User: The target is the Type I secretion C-terminal target domain (VC_A0849 subclass) from Ruegeria marina.

Target sequence: MYAGPGADVIVFSQGTDTALFFSTAFDQIDLSGVAEITDFADLSANHLADVGGNAVITDGLGNSLTISGVLSAALTADDFIF

Starting antibody Fv, numbered sequentially along each chain: VH: EVQLQQSGTVLARPGASVKMSCEASGYTFKNLGIHWVKQRPGQGLEWIGAILASIDLISYIQKFKGKAKLTAVTSTTSVYMELSSLTNEDSAVYYCTLVRSYDYDYYWGQGTLVTVSA VL: EIVLTQSPVTLSVTPGDSVSLSCRASRDVSKYLHWFQQTSHESPRLLIKYASELASGIPSRFSGSGSGTDFTLSINSVETEDFGMYFCQQVGGEDYTFGGGTKLEIK

This is the structural model for those sequences.
Amino acid sequence: MYAGPGADVIVFSQGTDTALFFSTAFDQIDLSGVAEITDFADLSANHLADVGGNAVITDGLGNSLTISGVLSAALTADDFIF
Amino acid sequence: EVQLQQSGTVLARPGASVKMSCEASGYTFKNLGIHWVKQRPGQGLEWIGAILASIDLISYIQKFKGKAKLTAVTSTTSVYMELSSLTNEDSAVYYCTLVRSYDYDYYWGQGTLVTVSA
Amino acid sequence: EIVLTQSPVTLSVTPGDSVSLSCRASRDVSKYLHWFQQTSHESPRLLIKYASELASGIPSRFSGSGSGTDFTLSINSVETEDFGMYFCQQVGGEDYTFGGGTKLEIK
């Protein structure tokens, strides 16, 4: 997955995916279709880890989204749609 | 409450391999990263690498590539580290740690002592 | 690989003194630096996260400052339980390196 220039919405989907060029200033990650992740507190407590310099979101069902070059500490609730 | 339990002391000879475990209780960490840290006696801390067990995503610092191997079973609360081709330089305490992103609390295992001697 | 250089290697002080410990990174790590304390043969404990945020349960006499490449851990009025080793760790890169440590010892 590629986040291009401008404001983009990256939808969390099945499989092992990577978001490249994600901008915390302009882009969002849509988790509204992911029943396993209810809000930012649940995301950051139970579904968000840093590995290899990247924030990784997992739903606990084998699906993941790696946010390339972005650490979890740089993410806020405004970066997500629930 | 998260607690990390590590396997017991290992005495090994040069050239052998050792596999140690880190098991979480009271919390499933398959969606969180488990990190491994080396501390030689009277020395500082060295980060080895991390594993995200649910998707078997692994990262190593360069000096430990080929020396350390991290594994996990996605349906368990356990991760493992194997050290190969042991030398006296591998004699150390090895810690596993867990970090949760929302509060950035570090949970440390009690450590596994590895002693390599002829 | 990002190298962290801690100074001084050893710092000898009397309880009640205020001290500063330095950690310098070989590359810009932004605020992504933690400080750990190890006062026994047990695992380290987190003191400061992200350069300046006090970790849970840590006394307010500890504080951290800095960003980029130069970071400082300050201890106001050192207490007897504070003697031991202090390590910085960067988490801004692909790997997470530690500094060599500063030993805080009683004068």

Reply: All structures and binding effects here are predictions from modelled interfaces, not measurements.

User: Round 1 pairs heavy I55->F with light G92->D. The isoleucine rests against target T58 and S64, and the glycine grazes target L71. What happens?

Reply: Predicted binding is weaker, so the starting design stays. The model cannot place this variant reliably, which leaves it unclear whether the bulky ring or the added charge is responsible.

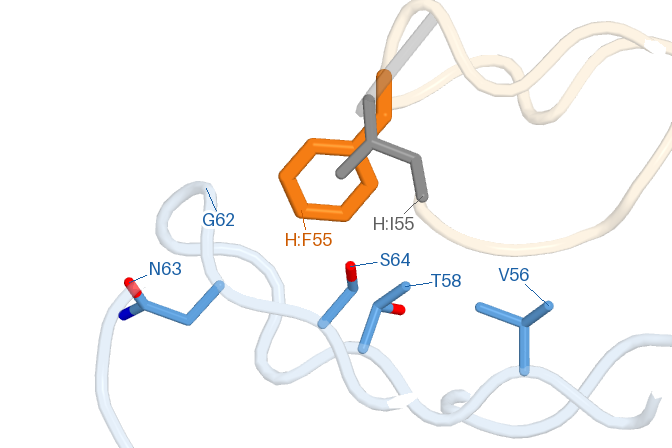
Heavy I55->F near target T58, G62 and S64, with the old side chain gray, the new one orange and target residues blue. In every panel, a dashed line is a polar contact in that particular model; the discussion ignores those that don't recur across predictions.

User: Round 2 tries heavy L57->I and light E94->H. The original residues contact target V51 and G52, respectively.

Reply: Predicted affinity falls sharply, and both mutations are dropped. No dependable pose emerges to show whether the altered branching or the lost negative charge matters more.

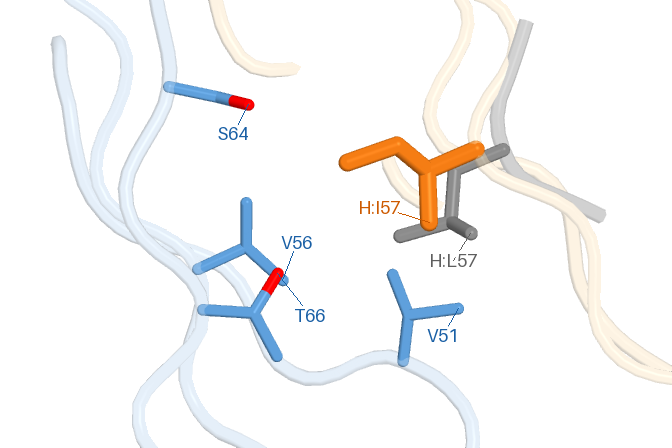
Heavy L57->I beside target V51 and V56.

User: In round 3, heavy K30->Q replaces a lysine that brushes target G60, and heavy N31->S replaces an asparagine hydrogen-bonded to target T58.

Reply: Predicted binding is about the same, so neither is kept. Heavy Q30 has no stable contact, while heavy S31 bonds to the backbone of target N46, perhaps trading one hydrogen bond for a comparable one.

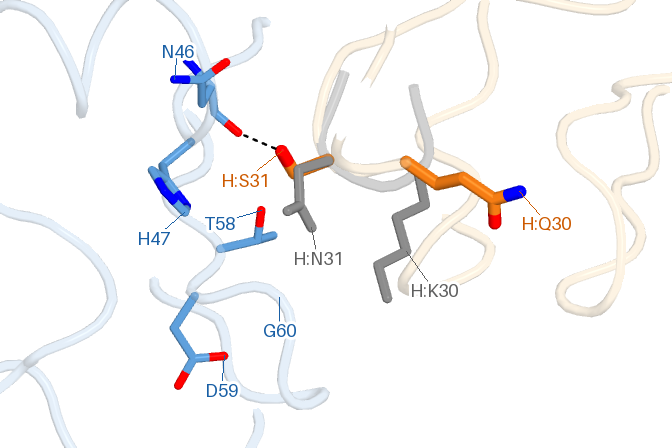
Heavy K30->Q and N31->S with target N46, T58 and G60.

User: Round 4 changes that same partner of target T58 on its own, with heavy N31->I.

Reply: Predicted affinity holds level, and the starting design remains. Heavy I31 lies against target H47, L48, A49 and T58, and heavy K30 reaches target N46 and H47, but heavy I55 leaves target T58. The added packing may only offset the lost contact and hydrogen bond.

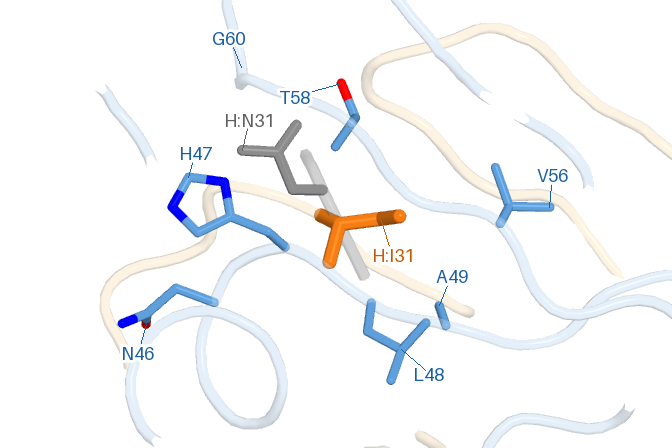
Heavy N31->I among target H47, L48, A49 and T58.

User: Round 5 is heavy D103->F in CDR-H3, where the aspartate has no lasting contact with the target.

Reply: The modelled interface improves greatly, making this the best design so far. Heavy F103 packs against S44 and A45 on a target helix. Elsewhere, heavy L52 gains target T58, heavy I55 gains target G62, and heavy S101 shifts its packing from target L48 to A49. The small helix side chains probably offer a surface that a ring covers well, whereas a carboxylate is costly to bury.

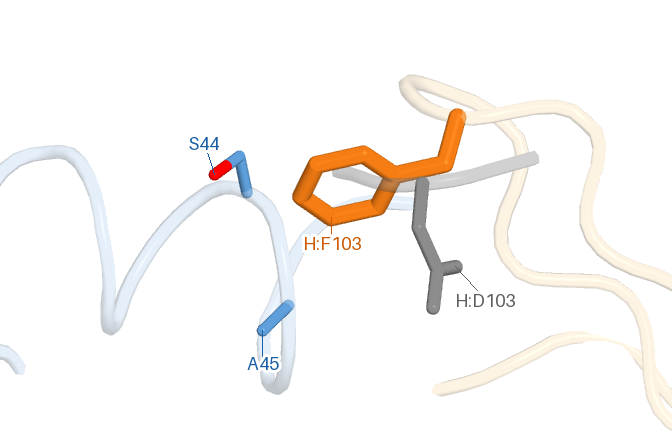
Heavy D103->F beside target S44 and A45.

User: Round 6 adds heavy R100->M and light G93->N. The arginine only skims target A45, and the glycine target G53.

Reply: This variant is far less likely to bind, by the model, and is discarded. Its pose is uncertain, so contacts offer no explanation. Either original residue might support the shape of its loop.

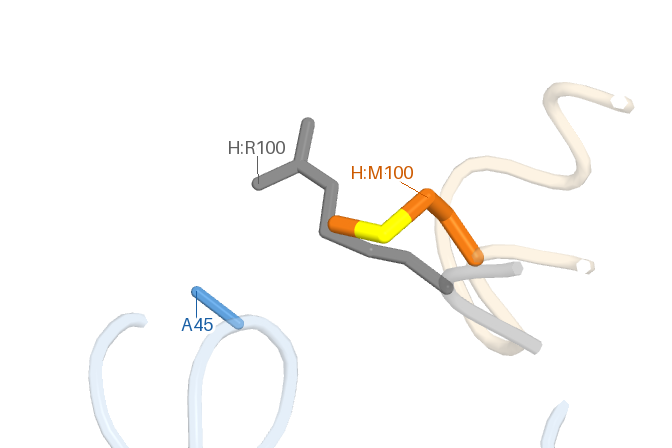
Heavy R100->M near target A45.

User: What about round 7, heavy G33->L? This CDR-H1 glycine is just within reach of target A49.

Reply: Predicted affinity rises, and the leucine is carried forward. It packs against target A49, plausibly filling space over that strand with nonpolar surface. Heavy N31, L57 and Y102 gain contacts with target N46, V56 and L48, respectively, although hydrogen bonds from heavy Y27 to target A45 and N46, and from heavy N31 to target H47, disappear.

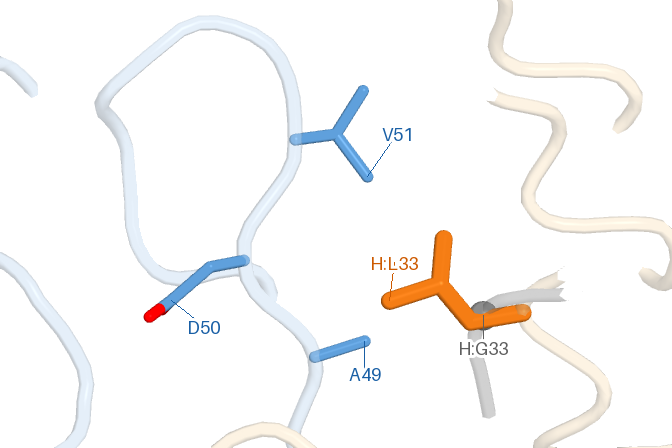
Heavy G33->L with target A49, D50 and V51.

User: Round 8 is heavy Y102->L. The tyrosine touches target F40, S44, L48 and S72, and its backbone hydrogen-bonds to that last serine.

Reply: The mutation is computed to be unfavorable, so tyrosine stays. Leucine keeps only target S44, and heavy S101 stops packing against target D50. The smaller side chain seems unable to span the patch that the ring covers.

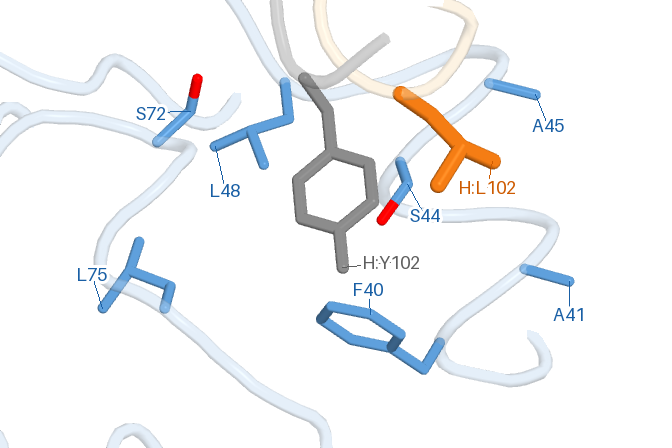
Heavy Y102->L among target F40, S44, L48 and S72.

User: Round 9 tries heavy L57->F in CDR-H2, where the leucine now sits on target V51 and V56.

Reply: The modelled interface deteriorates badly, and leucine is retained. The ring contacts target V51 and G52 but misses V56. Heavy L52 also loses target A49 and V56, and heavy N31 loses target N46. The extra bulk probably disrupts neighboring packing. A need for leucine's shape would fit round 2 too, though that involves a second mutation.

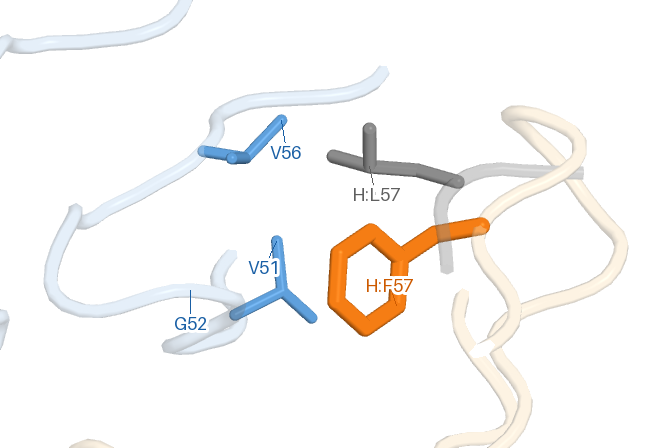
Heavy L57->F with target V51, G52 and V56.

User: Round 10 combines heavy Y27->F and S54->L, at residues in marginal contact with target A45 and T58, respectively.

Reply: There is little change in predicted binding, and neither is adopted. Heavy F27 makes no persistent contact, heavy L54 meets target G60, and heavy F29 picks up target N46. These gains may be too peripheral to matter.

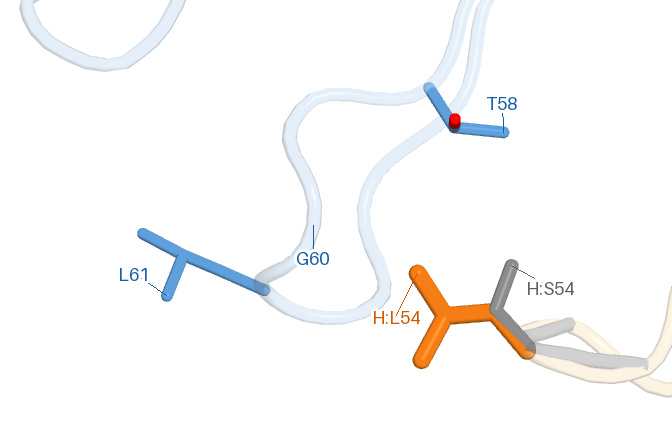
Heavy S54->L near target T58, G60 and L61.

User: Round 11 brings heavy K30->R and light G93->T. The lysine now lies against target H47 and G60, while the glycine grazes target G53.

Reply: The model rates binding about equally likely, so the best design so far stands. Heavy R30 contacts target N46 instead, and light T93 still only brushes target G53. Keeping the charge while exchanging partners appears to be an even trade.

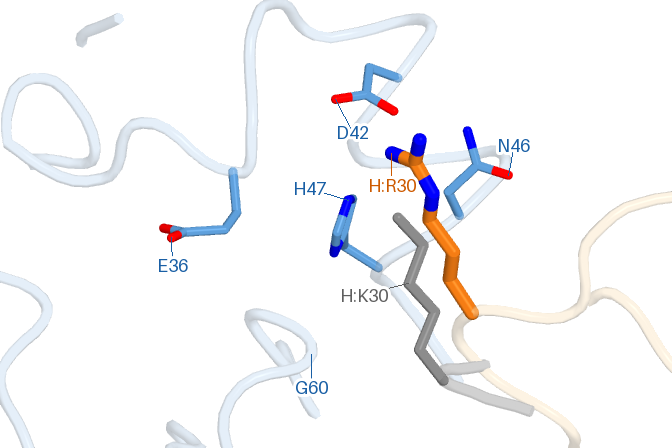
Heavy K30->R near target N46, H47 and G60.

User: Round 12 revisits heavy N31->I, now with heavy L33 and F103 present. Here the asparagine contacts target N46 and H47.

Reply: Again predicted affinity hardly moves, and the mutation is left out. Isoleucine keeps both contacts and adds target L48, while heavy K30 gains packing and a backbone hydrogen bond with target N46. More contacts do not necessarily mean stronger predicted binding.

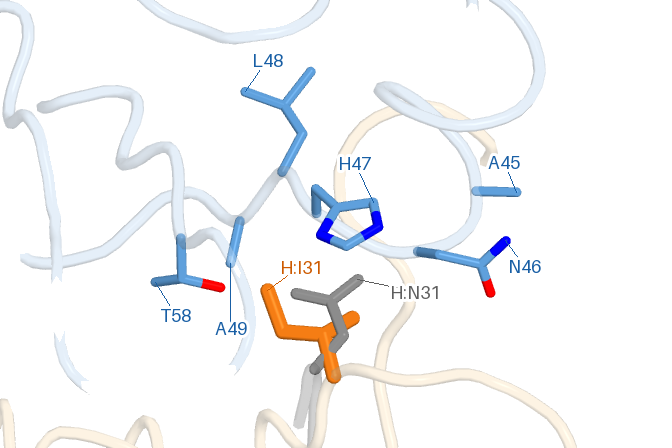
Heavy N31->I beside target N46, H47 and L48.

User: Round 13 pairs heavy S54->N with light E94->D. The serine skims target T58, and the glutamate rests on target G52.

Reply: The pair is computed to be roughly neutral and is not kept. Both replacements preserve those contacts, as might be expected from their similar chemistry. Heavy K30 engages target N46 in place of heavy N31, and heavy I55 loses target G62.

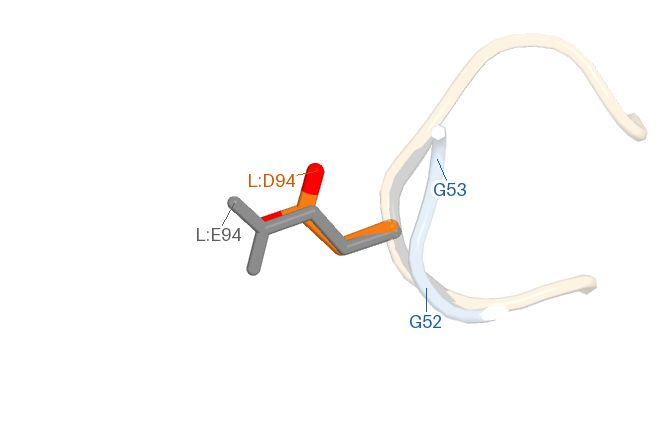
Light E94->D beside target G52 and G53.

User: Round 14 couples heavy N31->I with heavy Y104->G. The asparagine touches target N46 and H47, and the tyrosine has no consistent target contact.

Reply: Predicted binding is stronger, and both mutations enter the best design so far. Heavy I31 covers target N46, H47, L48 and T58, heavy K30 again bonds to target N46, and light E94 loses target G52. Heavy G104 has no stable contact either. Since the isoleucine alone is neutral in round 12, the glycine seems to contribute, by itself or jointly with it, perhaps by letting CDR-H3 settle differently.

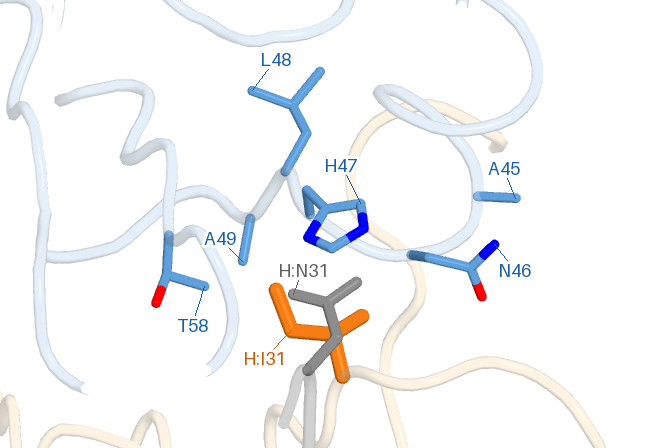
Heavy N31->I with target N46, H47, L48 and T58.

User: Round 15 tries heavy K30->T and F103->Y. The lysine has packing and a backbone hydrogen bond with target N46, and the phenylalanine covers target S44 and A45.

Reply: The modelled interface is about as good as before, so neither is taken up. Heavy T30 keeps the backbone bond and swaps packing for a bond to the backbone of target N46. Heavy Y103 retains the ring contacts and hydrogen-bonds to target S44, while light E94 regains target G52. The new bonds may merely replace bonds to water.

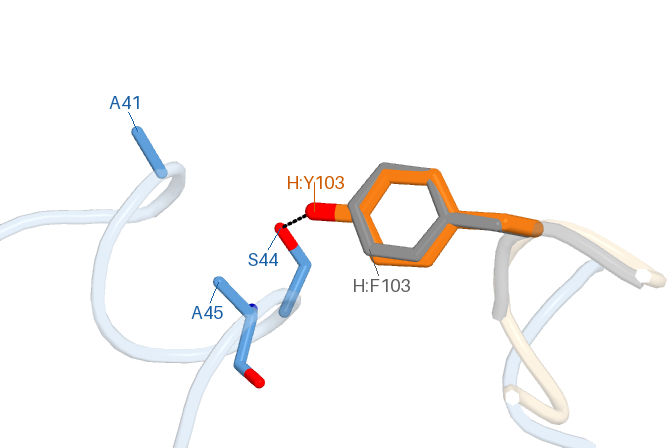
Heavy F103->Y near target A41, S44 and A45.

User: Round 16 is heavy S54->A, at the serine that lightly touches target T58.

Reply: Predicted affinity is essentially unchanged, and serine stays. Alanine makes no regular contact, and light E94 again meets target G52. With leucine and asparagine also tolerated in paired mutations, this position appears to contribute little.

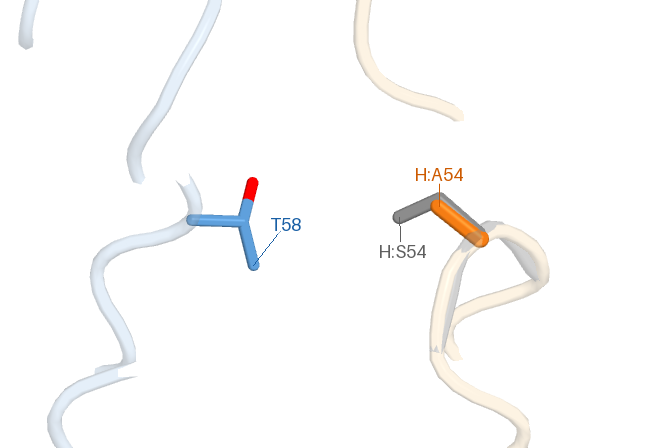
Heavy S54->A near target T58.

User: Which design is best overall?

Reply: The round 14 design, carrying heavy N31->I, G33->L, D103->F and Y104->G. Its predicted binding is far stronger than the starting design's, and its interface is modelled with confidence.

Final sequence: VH: EVQLQQSGTVLARPGASVKMSCEASGYTFKILLIHWVKQRPGQGLEWIGAILASIDLISYIQKFKGKAKLTAVTSTTSVYMELSSLTNEDSAVYYCTLVRSYFGDYYWGQGTLVTVSA VL: EIVLTQSPVTLSVTPGDSVSLSCRASRDVSKYLHWFQQTSHESPRLLIKYASELASGIPSRFSGSGSGTDFTLSINSVETEDFGMYFCQQVGGEDYTFGGGTKLEIK

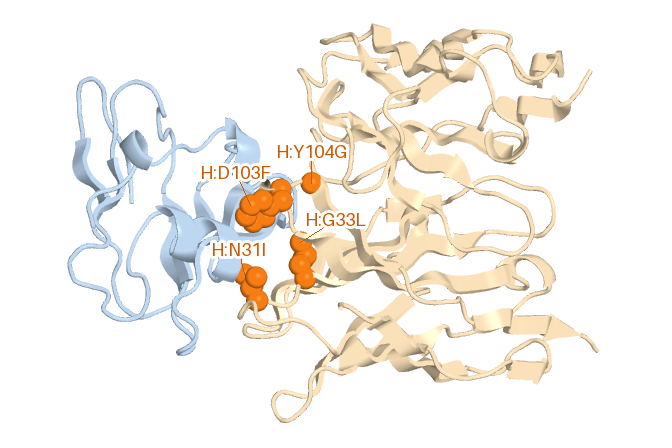
The whole final complex, with the target pale blue, the binder pale orange and side chains that differ from the start as orange spheres.

User: What does this target want from a binder?

Reply: The predictions favor aromatic rings against its helices and aliphatic side chains along its strands. Heavy Y102 spans target F40, S44, L48, S72 and A73, while phenylalanine or tyrosine at heavy 103 covers target S44 and A45. Leucines at heavy 33, 52 and 57 together cover target A49, V51 and V56. Around them, heavy K30 and S101 hydrogen-bond to target N46 and D50, and light Y32 and Y50 contact target L71 and A73. Isoleucine at heavy 31 is favored when paired with glycine at heavy 104, whereas heavy 30 and 54 tolerate variety.

The predictions argue against leucine at heavy 102, phenylalanine at heavy 57 and aspartate at heavy 103. They also disfavor heavy I55->F with light G92->D, heavy L57->I with light E94->H, and heavy R100->M with light G93->N, without singling out either member of each pair.